# Nanobody variants against an ABM domain-containing protein

The target is an ABM domain-containing protein: MTVIVAGKVYVDPEKRDRYVEGHQVIVEKARAHPGCLDVVISADTLEPGRVNIFEYWESEEVLNAWRAISPRPTYSAEIRDGEVFKHRVSYSGPPFD

The starting nanobody, numbered sequentially along its chain: QLQLVESGGGLVQPGGSLRLSCAASGFNFRLLAMAWVRQPHGKGLEYIATISAYLGYEYYSDSVKGRFTISRDNAKNTLYLQMNSLKPEDTAMYYCARLKNYKDVVIDYKGQGTQVTVSS

A model of the two together, with the target as the first chain:
């Protein structure tokens, strides 16, 4: 069963872009990890302190294996707020079916 | 009041397992990176495992990697350490710690600890 981890975190708006850049190493390594379908850590277009998170994994076991070996970011900041959920996916299909 | 309360320590034989728990209160647990640190008698603190707030990234010292697993339950404000294949060298006071951010190893606040003793 595939899993999606998705949501958002908020940091100091003046540190947000550097925070996103500091996670580039994590995104690169995650996308190369066996069983990773996609990973995005990106700046929000509307809210200056917001970082958007999307992860897509072949299974929860693969996600757990990745979490155990993920690299540290090259820059981080205090998280002021956030909301991130894991979704166990029962079906994936075309967007217009 | 800010509190970190560790439990689950005890006496166990080599090769055994224990599960430590840390109940957090008085702060927004879900926002903070957390760690387990240990102090063998008469020695300094050793950082043994960390876990990030939202992305679930785990870091382990070489001394425990492959044997210990850190986890968290944000709904219950609880941090866990599963310890398998325990060795006499794992004997120490184990502390739950709050970190300033996901990258650093700087303890913001530390609990009172729970004793783990591994002996035959």
């Amino acid at each position: 069963m595939t899993v999606i981890v998705a949501g958002k975190v908020y940091v100091d708006p003046e540190k947000r872009d550097r925070y996103v850049e500091g996670h580039q190493v994590i995104v690169e390594k995650a996308r190369a990890h066996p069983g990773c379908l996609d990973v995005v850590i990106s700046a929000d277009t509307l809210e200056p302190g917001r970082v958007n998170i999307f992860e897509y994994w072949e299974s929860e076991e693969v996600l757990n294996a990745w979490r155990a070996i993920s690299p540290r970011p090259t820059y981080s900041a205090e998280i002021r707020d956030g909301e991130v959920f894991k979704h166990r996916v029962s079906y994936s299909g075309p967007p217009f079916d | 009041q800010l509190q970190l309360v560790e439990s689950g320590g005890g006496l166990v034989q080599p090769g055994g397992s224990l599960r430590l728990s840390c109940a957090a209160s008085g702060f927004n647990f879900r926002l903070l990176a957390m760690a387990w640190v240990r102090q063998p008698h008469g020695k300094g603190l050793e950082y043994i495992a960390t876990i990030s707030a939202y992305l679930g990234y785990e870091y382990y010292s070489d001394s425990v990697k492959g044997r210990f697993t850190i986890s968290r339950d944000n709904a219950k404000n609880t941090l866990y350490l599963q310890m398998n294949s325990l060795k006499p060298e794992d004997t120490a006071m184990y502390y739950c710690a709050r970190l300033k951010n996901y990258k650093d190893v700087v303890i913001d606040y530390k609990g009172q600890g729970t004793q783990v003793t591994v002996s035959s």

All structures here are computer models of the complex, and all outcomes are predictions drawn from them, not measurements.

## Step 1: R30Y+D104Q

With R30Y+D104Q, the nanobody ranks far worse than the start. Its Arg30, in CDR1, forms a salt bridge with target Asp81 and a hydrogen bond to the Gly82 backbone, while its Asp104, in CDR3, has no lasting partner. The variant cannot be placed reliably on the target. A bulky ring may fit poorly at position 30, or Asp104 may help shape its loop, but the paired swaps leave the cause open.

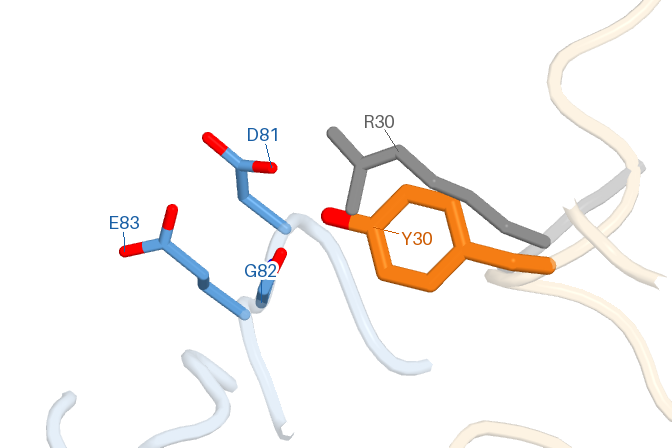
R30Y laid onto the starting pose, with the old side chain gray, the new one orange, and target Asp81, Gly82 and Glu83 blue. Only one of the repeated predictions is pictured each time, with dashes for its possible hydrogen bonds; a bond that most other predictions lack is treated as absent in the text.

## Step 2: V105D

The CDR3 swap V105D comes out far ahead in the prediction and becomes the current lead. Valine only grazes target Arg72, whereas aspartate forms a salt bridge with it, and binder Asn101 gains packing against target Ala77. Placing a negative charge beside the positive arginine is the likely source of the gain.

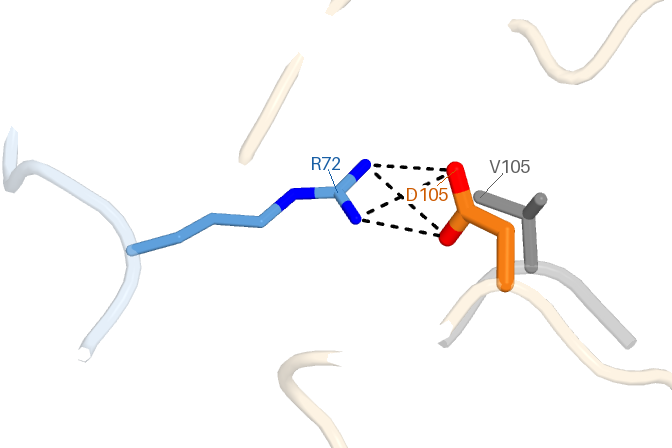
V105D beside target Arg72.

## Step 3: L55S

L55S, in CDR2, ranks far worse than the current lead. Binder Leu55 rests against target Ile53, and its backbone hydrogen-bonds to target Arg67. With serine, the model finds no dependable binding arrangement. Since serine could make the same backbone bond, the missing hydrophobic side chain is the more probable cause.

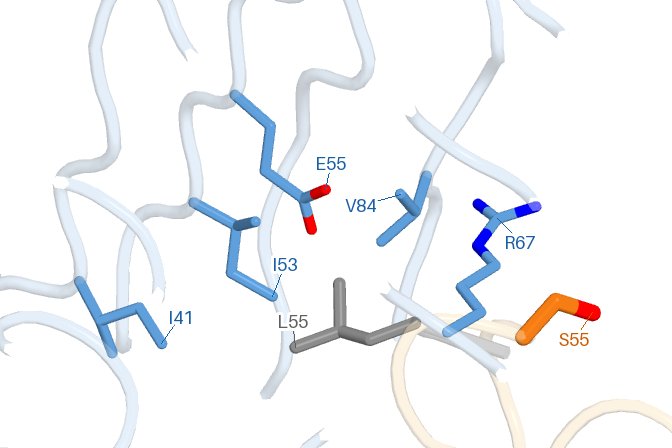
L55S among target Ile41, Ile53, Glu55, Arg67 and Val84.

## Step 4: Y59N+N101Q

The pair Y59N+N101Q falls far behind in the prediction. Binder Tyr59 lies against target Arg72, while the shorter asparagine hardly reaches Ser70 and Arg72. In CDR3, Asn101 packs against target Ser76 and Ala77; glutamine instead meets Glu78 and Ile79, with hydrogen bonds to Ser76 and Ile79. Binder Leu31 and Tyr102 also lose packing. The new bonds apparently cannot offset what is lost, though neither swap is tested alone.

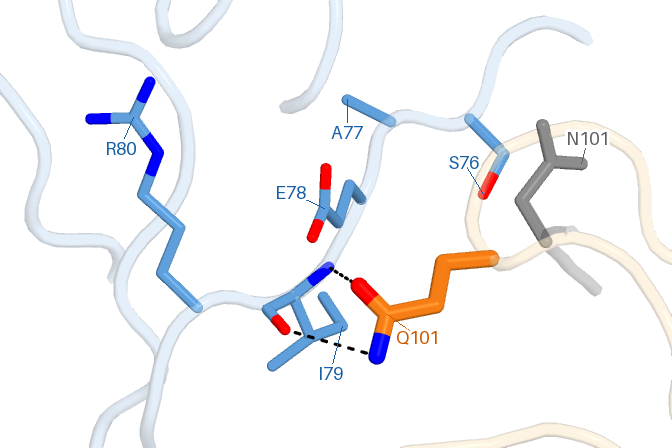
N101Q along the target stretch from Ser76 to Arg80.

## Step 5: E58Q+K103A

E58Q+K103A ranks better, and both swaps join V105D in the current lead. Binder Gln58 keeps glutamate's backbone hydrogen bond with target Arg67 and its packing against Arg67 and Ala68. Binder Lys103 touches target Pro73 and Thr74 and bonds through its backbone to Arg72, whereas alanine nestles against Pro73, Tyr75 and Ser76.

Binder Tyr57 also gains a hydrogen bond to target Glu55 and contact with Arg67. A small methyl group may let CDR3 settle against the target loop, but either swap could be responsible for the gain.

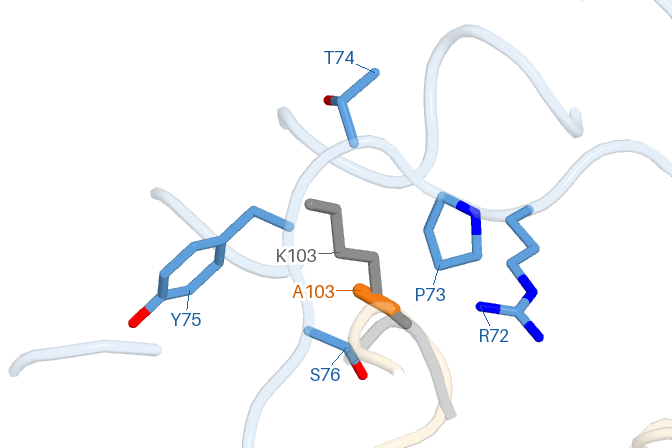
K103A beside the target loop from Arg72 to Ser76.

## Step 6: Q58T+Y59W

Q58T+Y59W comes out far behind the current lead. Binder Thr58 hydrogen-bonds to the backbone of target Arg67 but lacks glutamine's packing against Arg67 and Ala68. Binder Trp59, although larger than tyrosine, only brushes target Arg72, and the bond from binder Tyr57 to target Glu55 disappears. Both new side chains seem to fit less closely, so neither can be singled out.

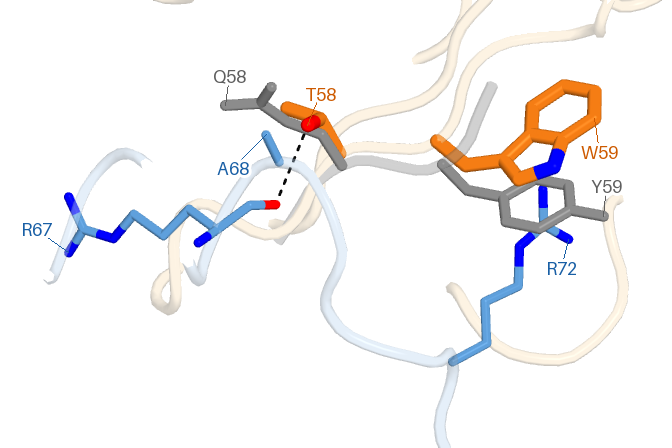
Q58T+Y59W with target Arg67, Ala68 and Arg72.

## Step 7: A103I

With A103I, the design ranks worse. Of alanine's target partners, Pro73, Tyr75 and Ser76, isoleucine retains only Ser76. Nearby, binder Asn101 loses its packing, and binder Tyr57 loses its bond to target Glu55. The branched side chain plausibly pushes CDR3 out of place, so a larger hydrophobic residue ends up touching less.

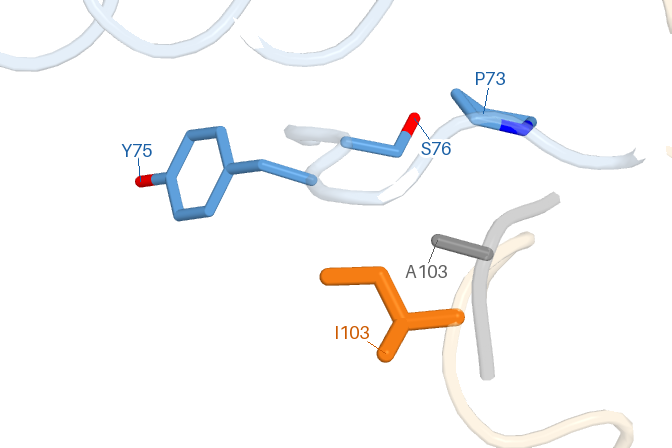
A103I near target Pro73, Tyr75 and Ser76.

## Step 8: Y57M+Y102Q

The prediction puts Y57M+Y102Q behind the current lead. In CDR2, Tyr57 contacts target Ile26, Trp66, Arg67 and Ser70 and hydrogen-bonds to Glu55; methionine keeps just Trp66 and Ser70. In CDR3, Gln102 trades tyrosine's packing against target Arg72 and Pro73 for a backbone hydrogen bond to Arg72. Broad aromatic rings probably cover these surfaces better than flexible chains, though each swap's share is unknown.

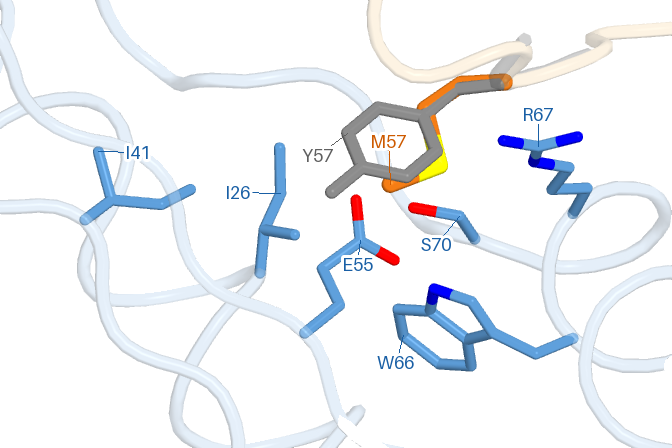
Y57M among target Ile26, Glu55, Trp66, Arg67 and Ser70.

## Step 9: Q58H

On its own, Q58H ranks far worse. Histidine preserves the backbone bond and packing with target Arg67 but gives up Ala68, and binder Tyr57 no longer bonds to target Glu55. A rigid ring may follow this helix less well than glutamine does, although such modest contact changes do not fully explain so large a drop.

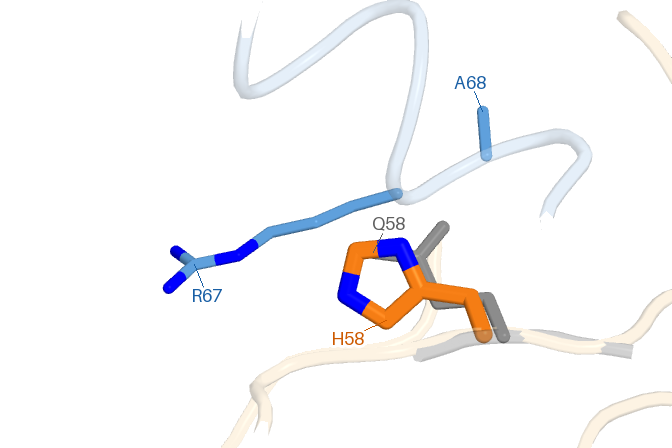
Q58H beside target Arg67 and Ala68.

## Step 10: G56N+D105I

G56N+D105I comes out behind in the prediction. In CDR2, Asn56 leans on target Arg67, which glycine scarcely meets. Binder Ile105 still touches target Arg72 but cannot form aspartate's salt bridge, and binder Asn101 loses target Ala77. The missing charge is a reasonable suspect given step 2, but replacing a flexible glycine could also carry a cost.

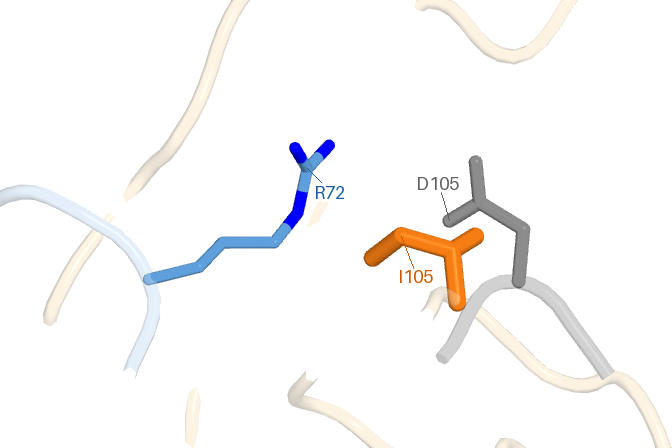
D105I next to target Arg72.

## Step 11: L55F+K100L

The variant L55F+K100L ranks far worse. Binder Phe55 keeps leucine's contacts with target Ile53 and Arg67 and adds Ile41, yet binder Tyr57 loses its hold on target Glu55 and Arg67. Position 100, in CDR3, only skims target Glu78 as either lysine or leucine. The larger ring may disturb the seating of CDR2, although an effect of K100L cannot be excluded.

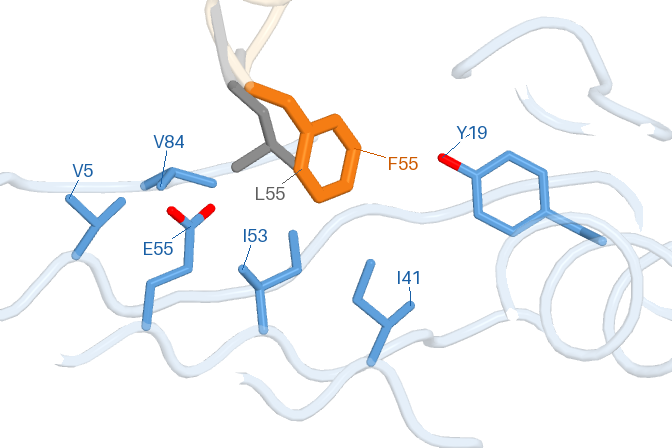
L55F among target Val5, Tyr19, Ile41, Ile53, Glu55 and Val84.

## Step 12: Y102W

Y102W leaves the design behind the current lead. Tryptophan lies against target Arg72 and Pro73 just as tyrosine does, while neighbouring binder Asn101 loses contact with target Ala77. The bigger ring finds no new partner and may nudge CDR3, but the contacts offer little further explanation.

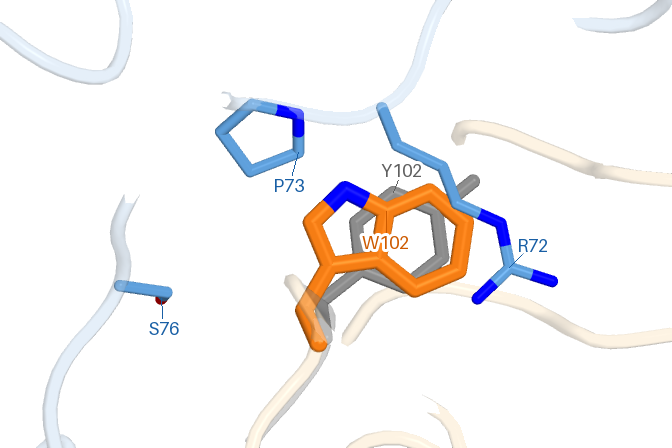
Y102W with target Arg72, Pro73 and Ser76.

## Step 13: T50V+L55I

In the prediction, T50V+L55I lands far behind. Binder position 50 makes no consistent target contact before or after. Binder Ile55 touches target His23, losing leucine's packing with Ile53 and backbone bond to Arg67, and binder Tyr57 and Gln58 shed contacts too. Isoleucine branches closer to the backbone than leucine, which suggests that shape matters here as well as hydrophobicity. T50V could still contribute indirectly.

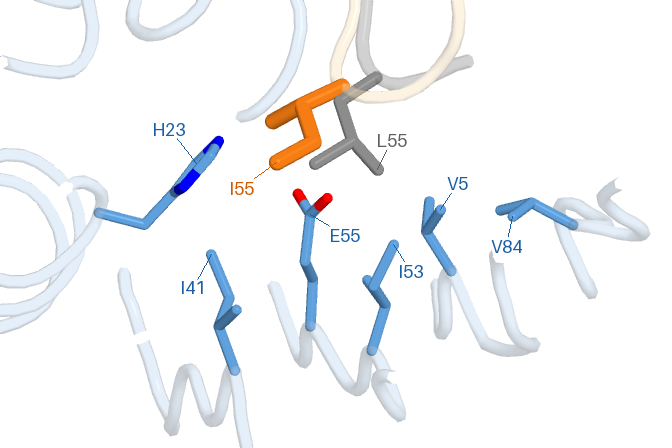
L55I among target Val5, His23, Ile41, Ile53, Glu55 and Val84.

## Step 14: A103L

A103L ranks worse than the current lead. Leucine keeps target Tyr75 and adds a backbone hydrogen bond to Arg72, but loses alanine's contacts with Pro73 and Ser76. Binder Tyr57 and Asn101 also give up interactions. Together with step 7, this suggests that the target loop accommodates a small residue best.

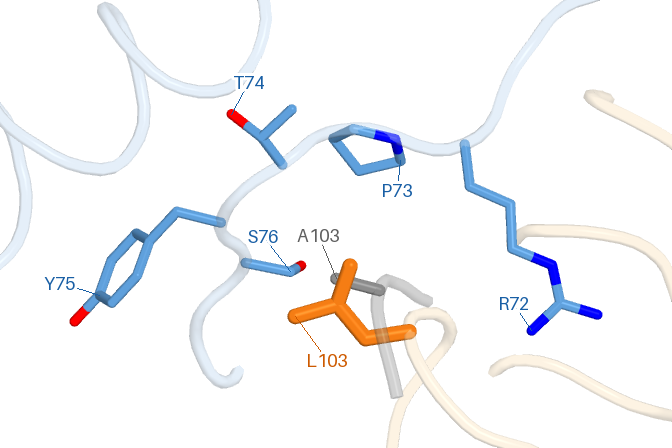
A103L along the target loop from Arg72 to Ser76.

## Step 15: A103L+D105E

The combination A103L+D105E comes out behind the current lead. Here binder Leu103 retains alanine's partners, and Glu105 preserves the salt bridge with target Arg72. The losses lie elsewhere: binder Tyr57 parts from target Glu55 and Arg67, and binder Asn101 from target Ser76. Longer side chains may shift the binder, but because A103L already ranks worse alone, glutamate's own effect is unclear.

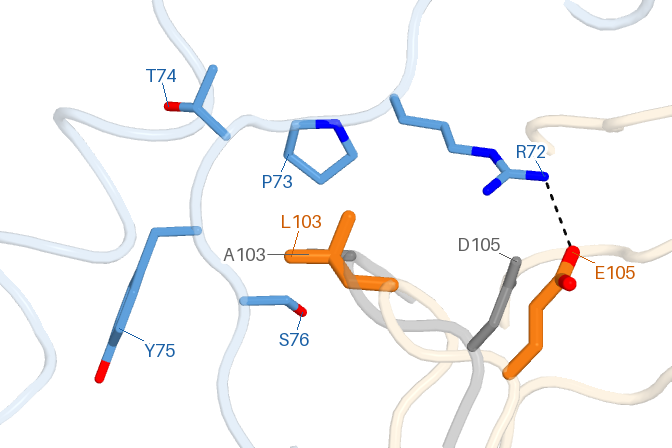
A103L+D105E with target Arg72, Pro73, Thr74, Tyr75 and Ser76.

## Step 16: Y54L

Y54L, in CDR2, ranks better and is carried into the current lead. Tyrosine packs against target Val9, Ile79, Gly82 and Val84 and hydrogen-bonds to the Gly82 backbone. Leucine drops Val9 and that bond but keeps the rest. Binder Leu55 now reaches target Val84, while binder Leu31 loses target Arg80. A smaller aliphatic side chain may let the adjacent leucines fit this largely nonpolar patch more snugly.

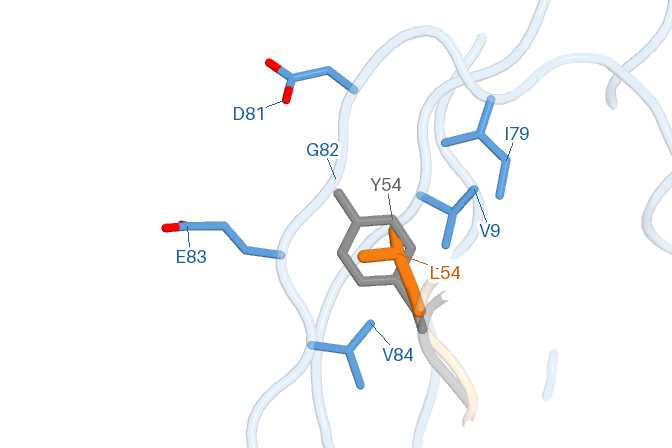
Y54L near target Val9, Ile79, Gly82 and Val84.

## Step 17: R30S

R30S ranks about level with the current lead, which keeps Arg30. Serine loses both the salt bridge to target Asp81 and the hydrogen bond to the Gly82 backbone, with no stable contact in their place. These interactions therefore seem to add little here, perhaps because water competes for them. In hindsight, the drop in step 1 more likely reflects the added tyrosine or D104Q, although the surrounding sequence differs.

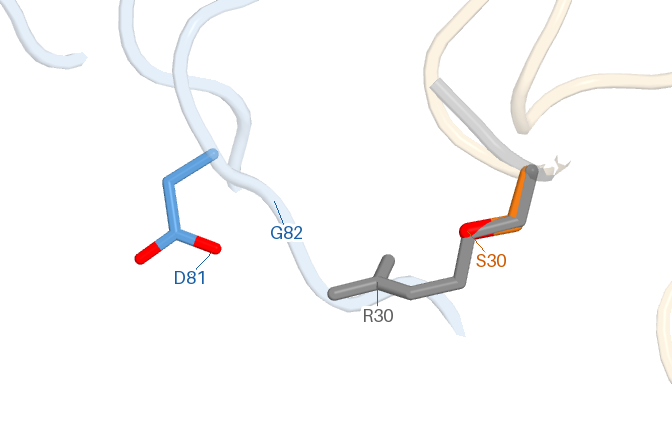
R30S beside target Asp81 and Gly82.

## The final design

The best design overall comes from step 16. It carries Y54L+E58Q+K103A+V105D, ranks far better than the start, and has a confidently predicted interface.

Its sequence is: QLQLVESGGGLVQPGGSLRLSCAASGFNFRLLAMAWVRQPHGKGLEYIATISALLGYQYYSDSVKGRFTISRDNAKNTLYLQMNSLKPEDTAMYYCARLKNYADDVIDYKGQGTQVTVSS

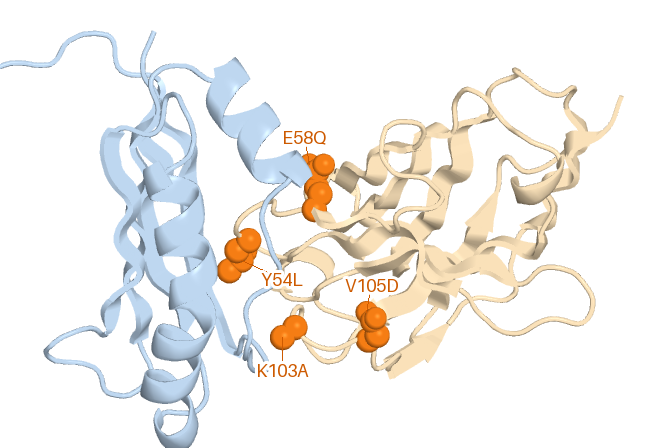
The whole final complex, with the target pale blue, the binder pale orange, and side chains that differ from the start as orange spheres.

## What this target wants from a binder

In CDR2, the predictions favor leucines at 54 and 55, covering target Ile53, Ile79 and Val84. Variants with serine, phenylalanine or isoleucine at 55 all rank far worse, though only serine is tested alone. The favored design also places Tyr57 against target Ile26 and Trp66, bonded to Glu55, and Gln58 along target Arg67 and Ala68.

Around target Arg72, the predictions favor a negative charge at binder position 105, where aspartate gives the clearest single gain, along with tyrosines at 59 and 102. Further along that target loop, they prefer a small alanine at binder position 103, with Asn101 resting against target Ser76 and Ala77.

Extra bulk is the main thing to avoid: histidine at 58, tryptophan at 102, and leucine or isoleucine at 103 each lower the binder's predicted rank. Polar contacts need judging individually, since the salt bridge from binder Asp105 appears valuable while the one from Arg30 appears dispensable.